The target is the FZ domain of human secreted frizzled-related protein 3.

Target sequence: AACEPVRIPLCKSLPWNMTKMPNHLHHSTQANAILAIEQFEGLLGTHCSPDLLFFLCAMYAPICTIDFQHEPIKPCKSVCERARQGCEPILIKYRHSWPENLACEELPVYDRGVCISP

Starting nanobody, numbered sequentially along its chain: QVQLQESGGGLVQPGGSLRLSCAASGFTLEDYASSWVRQAPGEGREWVSSISAESGSTYYDDSVKGRFTIARDNVKNTLYLLMDSLKSDDTAVYYCTTAIKVRGTNHYRFVWGQGTQVTVSS

The two are predicted to dock like this:
């Protein structure tokens, strides 16, 4: 698939504008990614972690470079861990849990795999 | 030392033009995609424009398309933003940023300049 412009409004503040589907959540279209990421609008509004928006946008609308058709780069495990550390307590307070499909355990660390951080 | 430094901002009347520069040191701009991002007072950051590594494909936010031009001078290792037909809504601090590979690792991180102020007012 070719790179396409990022259409997720929440991700407009990030420094990249091109993405590629499927994303790291396996959405085949950006329309589906938009619907899925919208469920986090409330959590983002709590400002529970400065890393949450970057993490979500890196997972739902990963950076796509036009010069290459590489597997999209994943956020570093540490970014996920910081976001989870700040935000998981808020989720638990409202009887939710950190989503399984956003688990940090499978994400790369910088010394063993390619990853990106803010 | 990896560094980005913006310059060229200033005060301009509506309809005016400016050229912003972003000088890179410690790495080669051509090897990476680079972006301009702006932040108005009291607002979040907003992506403005990007240029891809090597091929130099360019991308613009709809609000600036047709008015702004991003360019990269590989000899001077400098990124530019040529801004024409400036509007009051363009008032912001403009930052350049590049995701670069940390030496000796497979880790990419964003490097940001300190920003340059653009003010459009009558």
């Amino acid at each position: 698939a070719a790179c396409e412009p990022v259409r997720i409004p929440l991700c407009k503040s990030l420094p990249w504008n091109m993405t590629k589907m499927p994303n790291h959540l396996h959405h085949s279209t950006q329309a589906n990614a938009i619907l899925a990421i919208e469920q986090f609008e409330g959590l983002l509004g709590t400002h529970c972690s400065p890393d949450l928006l970057f993490f979500l946008c890196a997972m739902y609308a990963p950076i796509c470079t036009i010069d290459f058709q590489h597997e999209p780069i994943k956020p570093c495990k540490s970014v996920c861990e910081r976001a989870r550390q700040g935000c998981e307590p808020i989720l638990i307070k409202y009887r939710h849990s950190w989503p399984e499909n956003l688990a940090c355990e499978e994400l790369p660390v910088y010394d063993r795999g390619v990853c990106i951080s803010p | 030392q990896v560094q980005l430094q913006e310059s060229g901002g200033g005060l301009v009347q509506p309809g005016g033009s400016l050229r912003l520069s972003c000088a890179a040191s410690g790495f080669t701009l051509e090897d990476y995609a680079s972006s301009w991002v702006r932040q108005a007072p009291g607002e979040g950051r907003e992506w403005v424009s990007s240029i891809s590594a090597e091929s130099g494909s360019t991308y613009y936010d709809d609000s600036v398309k047709g008015r702004f031009t991003i360019a990269r001078d590989n000899v001077k290792n400098t990124l530019y933003l040529l801004m024409d037909s400036l509007k009051s809504d363009d008032t912001a601090v403009y930052y350049c940023t590049t995701a670069i590979k940390v030496r000796g690792t497979n880790h990419y991180r964003f490097v940001w300049g300190q920003g340059t102020q653009v003010t459009v007012s009558s």

All structures and binding outcomes here are computed predictions, and none comes from an assay.

The first mutant combines A99L and H107Y in the binder's CDR3. Ala99 grazes target Ile116, while His107 lies against target Cys76, Tyr110 and Ser117 and hydrogen-bonds to the serine. Following these mutations, the complex is predicted to be about equally stable, so the starting design remains the baseline. Tyr107 reproduces the histidine's contacts and Leu99 rests on Ile116. Binder Ser50 loses its hydrogen bond to target Asn17, which may offset the added packing.

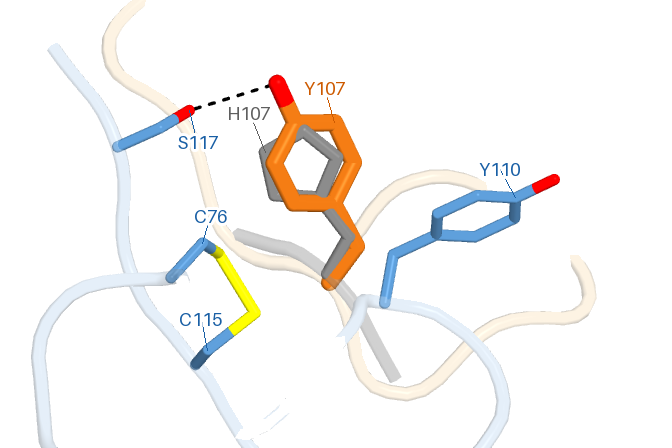
H107Y is shown beside target Cys76, Tyr110, Cys115 and Ser117, with the old side chain gray, the new one orange and target residues blue. These views use one predicted model apiece and draw its polar contacts as dashes; the text goes by what most predictions agree on, which may be fewer bonds.

Next come S35L, S57W, Y108H and R109Y. Binder Ser35 hydrogen-bonds to the backbone of target Pro15, and Tyr108 covers target Ile73, Val114 and Ile116 while pairing its backbone with Cys115 and Ser117. Ser57 only skims target Ile66, as Arg109 does Ser117 and Pro118. If these mutations go ahead, the baseline is expected to be by far the better binder. The mutant cannot be placed reliably on the target, so no contacts explain the loss. Removing the Ser35 hydroxyl or shrinking the ring at 108 could contribute.

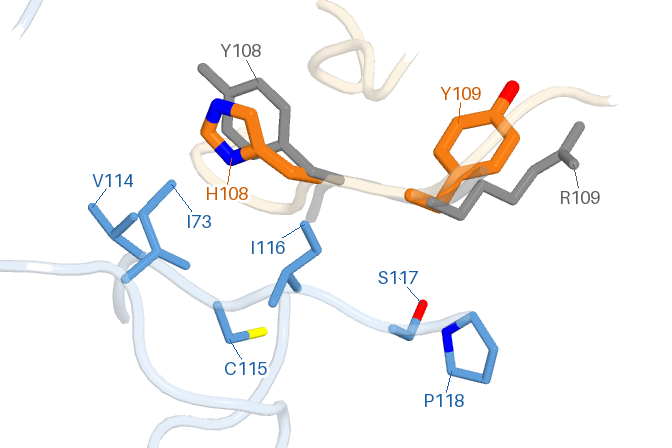
Y108H and R109Y are shown with target Ile73 and the stretch from Val114 to Pro118.

Another mutant pairs E54R in CDR2 with A99L. Binder Glu54 sits at the edge of target Asp67, and Ala99 just reaches target Ile116. This variant is predicted to bind more tightly and becomes the baseline. Leu99 settles against Ile116, while Arg54 finds no steady partner. Filling a hydrophobic gap and removing an acid from beside Asp67 are both plausible benefits, but neither is tested alone.

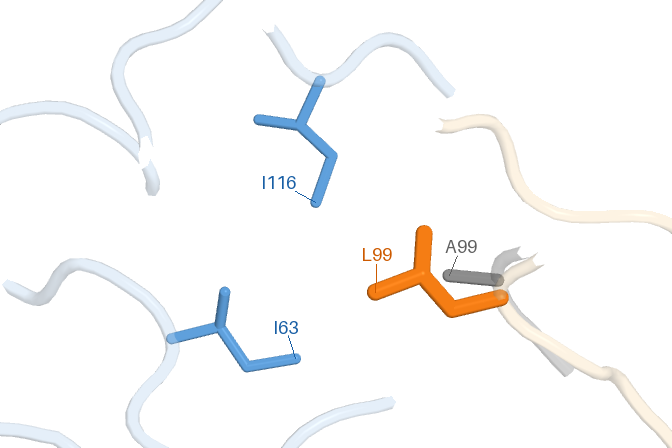
A99L is shown with target Ile63 and Ile116.

Y32I and R109K alter binder Tyr32, a CDR1 residue with no lasting target contact, and Arg109, which brushes target Ser117 and Pro118. The binder bearing them is modelled to engage the target about as tightly as the baseline, which stays. Ile32 remains out of contact, and Lys109 keeps the same light touch and positive charge, so the target probably sees little difference.

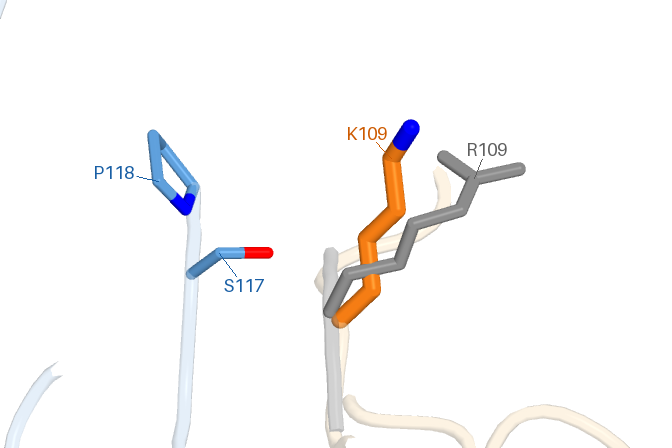
R109K is shown with target Ser117 and Pro118.

Y59W and F110A replace two binder aromatics. Tyr59 leans on target Asn17, Met18 and Ile66. Phe110 sits among target Pro15, Trp16, Phe54, Ile116 and Pro118, with a backbone hydrogen bond to Ser117. The prediction is a far worse binder, and the pair is dropped. No dependable bound structure emerges. An alanine methyl is unlikely to fill the hydrophobic site of a phenyl ring, although the bulkier Trp59 may share the blame.

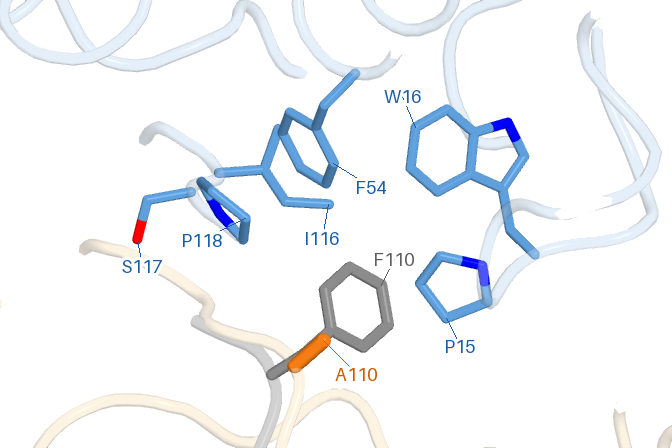
F110A is shown with target Pro15, Trp16, Phe54, Ile116 and Pro118.

R54K and T105V change binder Arg54, which has no steady contact, and Thr105, at the fringe of target Tyr110. After these mutations, the computed complex is about as stable as before, and the baseline holds. Lys54 is also unengaged, and Val105 only grazes the tyrosine. Conserving charge at one site and shape at the other appears to be enough.

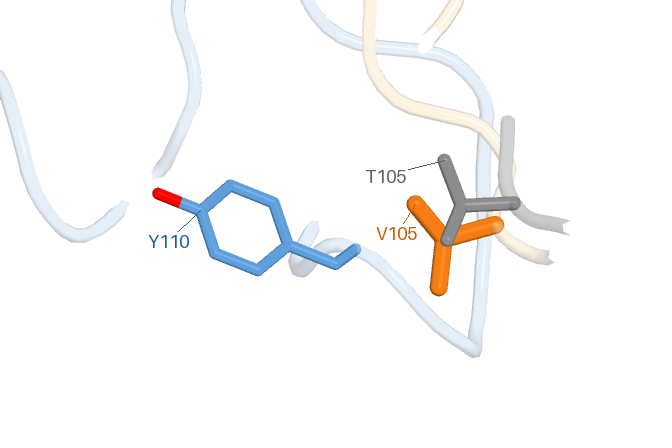
T105V is shown with target Tyr110.

The next mutant carries D31L, A53L, R54K and R109K. Binder Asp31 and Arg54 have no stable partners, while Ala53 lightly meets target Asp67 and Arg109 skims target Ser117 and Pro118. With these mutations in place, the baseline is expected to keep a slight edge, and it is retained. Leu53 now presses on Asp67, Leu31 stays free, both lysines are marginal, and binder His107 loses target Cys76. A hydrocarbon against a carboxylate may be a poor trade, but the contacts do not single out a cause.

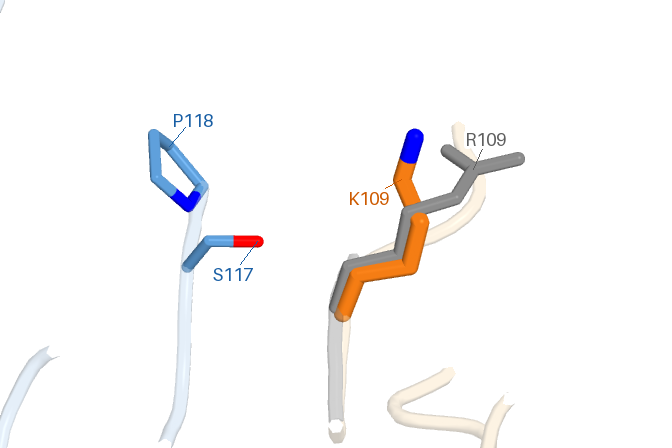
R109K is shown next to target Ser117 and Pro118.

A33M is then combined with H107Y. Binder Ala33 makes no steady contact, and His107 still meets target Cys76, Tyr110 and Ser117. The binder with both mutations is predicted to engage the target more tightly and becomes the baseline. Tyr107 preserves those contacts, including the Ser117 hydrogen bond, while Met33 just reaches target Pro15, Ile63 and Thr65. A flexible, nonpolar chain extending toward this largely hydrophobic patch may explain the gain, though A33M is never tested alone.

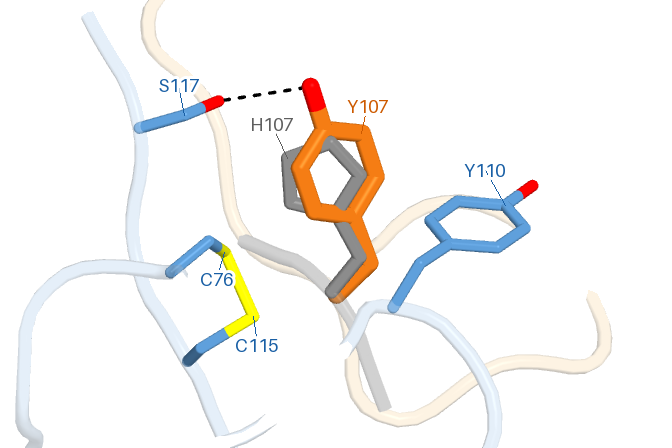
H107Y is shown with target Cys76, Tyr110, Cys115 and Ser117.

Y59Q and N106F follow. Binder Tyr59 rests on target Asn17, and Asn106 lies on target Val114 with its backbone bonded to Cys115. The change is probably neutral for predicted binding and is not carried forward. Gln59 touches target Asn17 and Met18. Phe106 covers target Gly113 and Val114 and forms backbone hydrogen bonds with Tyr110 and Cys115. Position 106 seems to work through its main chain, which would explain its tolerance of such a different side chain.

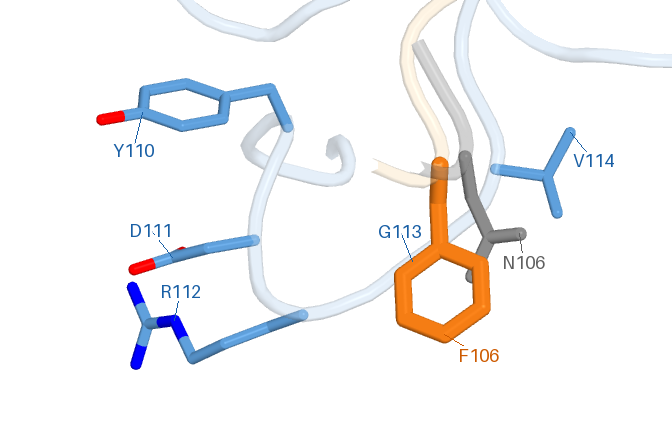
N106F is shown with the target stretch from Tyr110 to Val114.

S50H and R109V affect two lightly engaged binder residues, Ser50 near target Pro15 and Asn17, and Arg109 near target Ser117 and Pro118. Following these mutations, the complex is predicted to be far less stable, and the baseline stands. His50 hydrogen-bonds to Asn17 and Val109 stays peripheral. CDR2 gains contacts with target Asp67, but binder Tyr59 leaves Asn17 and Tyr108 loses target Phe68 and Ile73. The larger histidine may shift the binder, or the lost charge at 109 may matter more than its contacts suggest.

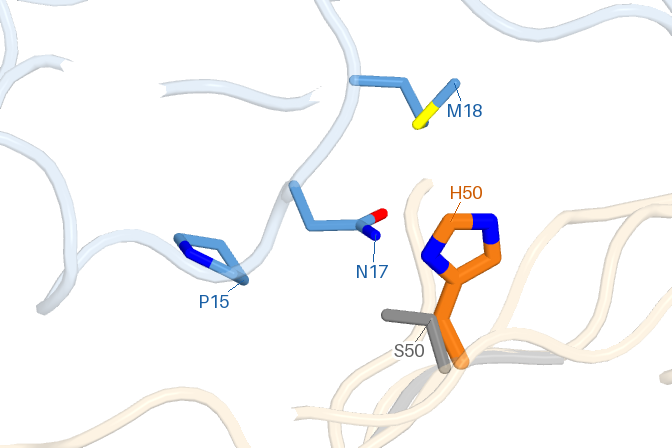
S50H is shown with target Pro15, Asn17 and Met18.

Y107T and Y108L remove neighboring CDR3 rings. Tyr107 contacts target Cys76, Tyr110 and Ser117, and Tyr108 spans target Phe68, Ile73, Val114 and Ile116. This variant is computed to bind about as tightly as the baseline and is not adopted. Thr107 keeps Tyr110 and hydrogen-bonds to the backbone of target Asp111 and Gly113. Leu108 retains the backbone pairing and all the packing except Val114. Neither ring seems essential when new polar bonds and an aliphatic side chain can compensate.

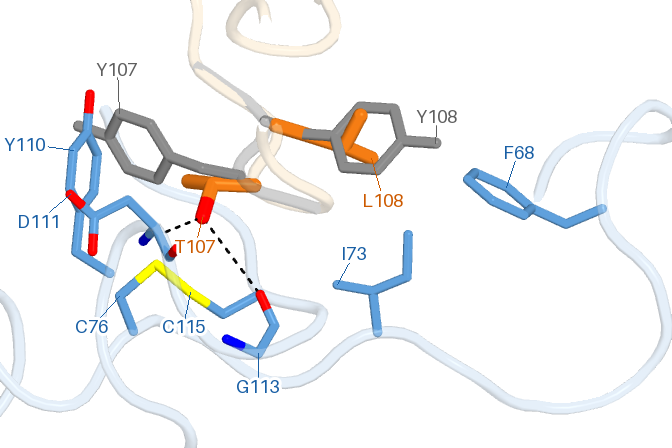
Y107T and Y108L are shown with target Phe68, Ile73, Tyr110, Asp111 and Gly113.

N106M and Y107Q act on the same stretch, where Asn106 meets target Val114 and Cys115, and Tyr107 meets target Cys76, Tyr110 and Ser117. If they go ahead, the baseline is expected to be roughly matched, so it stays. Met106 keeps the backbone pairing and lies along target Arg112 to Val114, and Gln107 preserves the Ser117 hydrogen bond. CDR2 gains bonds to target Asp67 while binder Tyr108 loses target Ile73 and Ile116, changes that may cancel.

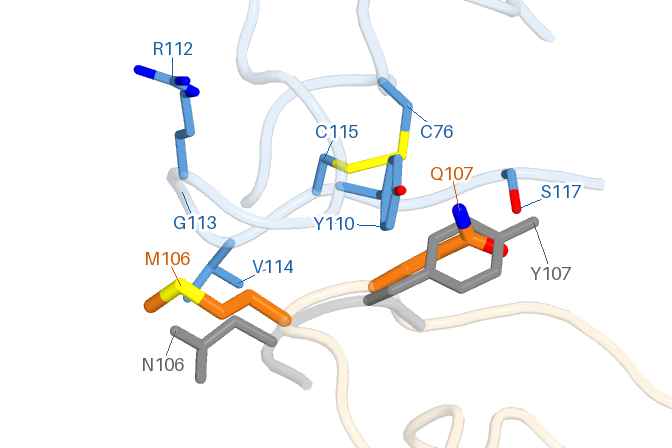
N106M and Y107Q are shown with target Cys76, Tyr110, Arg112, Val114 and Ser117.

L99G and R109I replace binder Leu99, which rests on target Ile116, and Arg109, which brushes target Ser117 and Pro118. The binder bearing them is predicted to engage the target far less tightly, and both are discarded. Gly99 has no steady contact and Ile109 remains marginal. Despite some new contacts elsewhere, binder Val37 loses target Pro15 and Asn106 loses target Val114. Glycine probably leaves a gap and loosens CDR3, but the loss of charge at 109 again confounds the reading.

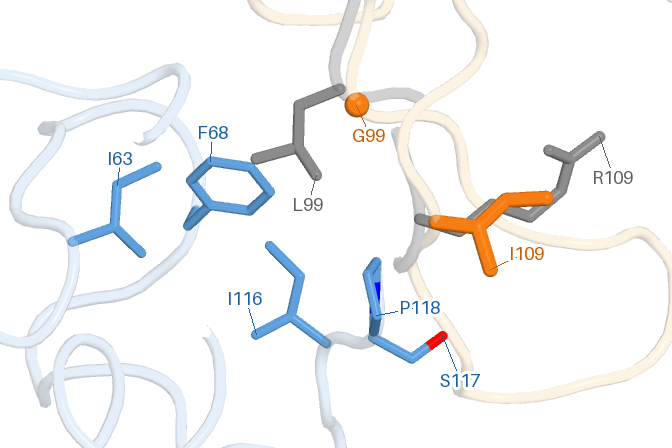
L99G and R109I are shown with target Ile63, Phe68, Ile116, Ser117 and Pro118.

M33Q comes with R109K. Binder Met33 lightly touches target Pro15, Ile63 and Thr65, and Arg109 still borders target Ser117 and Pro118. The prediction is a worse binder, leaving the baseline unchanged. Gln33 skims the same patch plus Trp16, Lys109 behaves like the arginine, and binder Tyr59 loses target Asn17. Since R109K appeared earlier in a neutral mutant, the likelier cost is a polar amide beside nonpolar target residues.

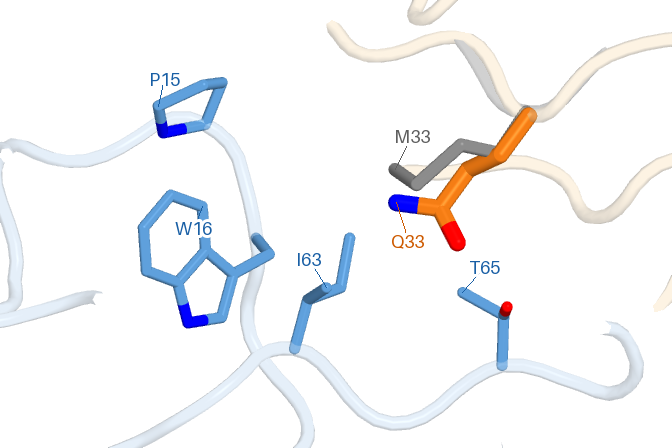
M33Q is shown with target Pro15, Trp16, Ile63 and Thr65.

L29V, Y32I, S52E and A53I change CDR1 and CDR2 residues that have no steady target contact in the baseline. Following these mutations, the modelled complex is more stable, and this mutant becomes the baseline. Ile32 lies against target Asp67 and Phe68, and Glu52 meets target Thr65 and hydrogen-bonds to the Ile66 backbone. Val29 and Ile53 stay unengaged. Binder Met33 gains target Trp16 and Leu99 gains Phe68, although binder Glu30 comes close to the like-charged Asp67. Wider coverage of this target loop probably helps, but the credit belongs to the set, as Ile32 made no steady contact when tried earlier.

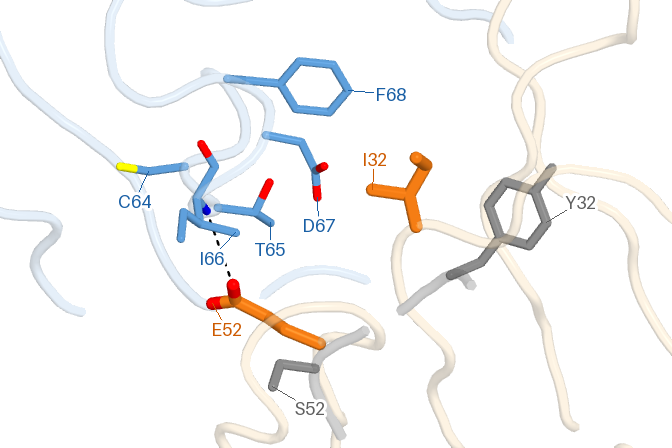
S52E and Y32I are shown with the target loop from Cys64 to Phe68.

Y59Q and F110N revisit binder Tyr59, now on target Asn17 and Met18, and Phe110, among target Pro15, Trp16, Phe54, Ile116 and Pro118. This variant is predicted to bind less tightly than the baseline and is set aside. Gln59 keeps only Met18, while Asn110 makes only glancing contacts and loses the backbone bond to target Ser117. Y59Q was tolerated in an earlier pair, which points to a small polar residue failing to fill the phenylalanine's site.

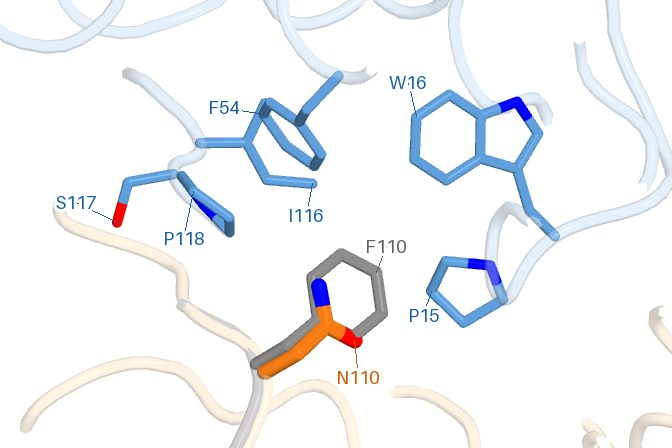
F110N is shown with target Pro15, Trp16, Phe54, Ile116, Ser117 and Pro118.

R54F and L99F introduce two rings. Binder Arg54 now lies on target Ile66 and forms a salt bridge with Asp67, and Leu99 touches target Phe68 and Ile116. The binder carrying both is expected to engage the target less tightly, so the baseline is kept. Its Phe54 contacts Asp67 and bonds to it through the backbone, but the salt bridge is gone. Phe99 keeps Ile116 and trades Phe68 for target Ile63. Binder Glu52 gains contacts, while Ile32 loses Asp67 and Phe68. Either the missing charge or the extra bulk at 99 could be responsible.

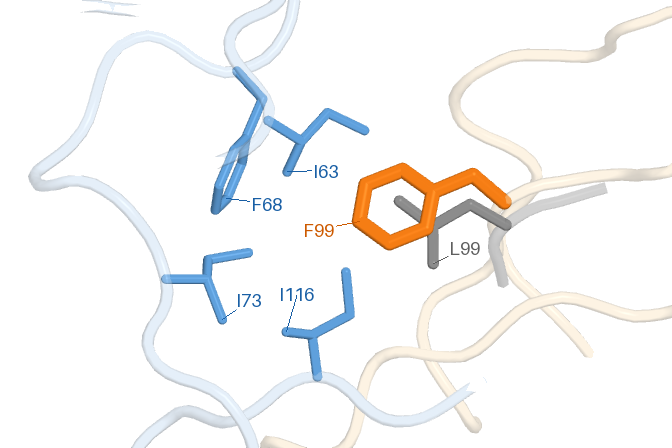
L99F is shown with target Ile63, Phe68, Ile73 and Ile116.

The best design overall carries L29V, Y32I, A33M, S52E, A53I, E54R, A99L and H107Y. It is predicted to bind far better than the starting nanobody, with a confidently modelled interface.

Final sequence: QVQLQESGGGLVQPGGSLRLSCAASGFTVEDIMSSWVRQAPGEGREWVSSIEIRSGSTYYDDSVKGRFTIARDNVKNTLYLLMDSLKSDDTAVYYCTTLIKVRGTNYYRFVWGQGTQVTVSS

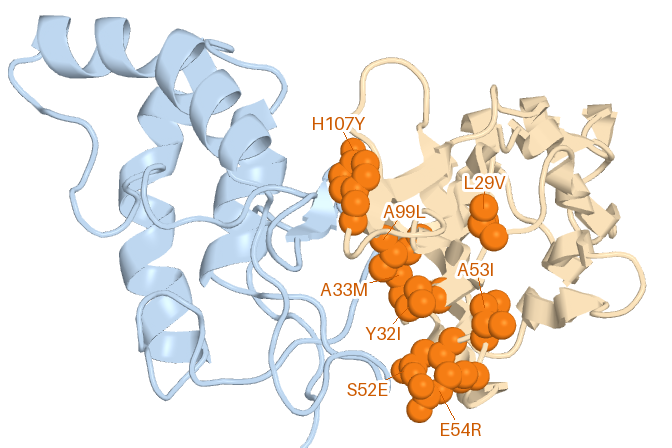
The whole final complex is shown with the target pale blue, the binder pale orange and the side chains that differ from the start as orange spheres.

The predictions favor a binder whose CDR3 pairs its backbone, at 106, 108 and 110, with the target strand from Cys115 to Ser117. Around that pairing they favor phenylalanine at binder 110, leucine at 99, and a side chain capable of hydrophobic packing, tyrosine or leucine, at 108. Position 106 is permissive, and 107 accepts several side chains that can hydrogen-bond. Binder Ser35, Val37, Trp47 and Trp112 surround target Pro15, with nonpolar Met33 nearby on Trp16 and Ile63, though the framework residues among these are never varied. For the target loop from Thr65 to Phe68, the favored combination is hydrophobic Ile32, hydrogen-bonding Glu52 and positive Arg54.

The predictions disfavor mutants with a small or polar residue at binder 110, glycine at 99, glutamine at 33, histidine at 50, or phenylalanine at both 54 and 99. Keeping serine at 35 and a positive charge at 109 is also prudent, since every mutant lacking either is predicted to bind far worse. Each of these warnings comes from combined mutations, so the blame on any one position is an inference.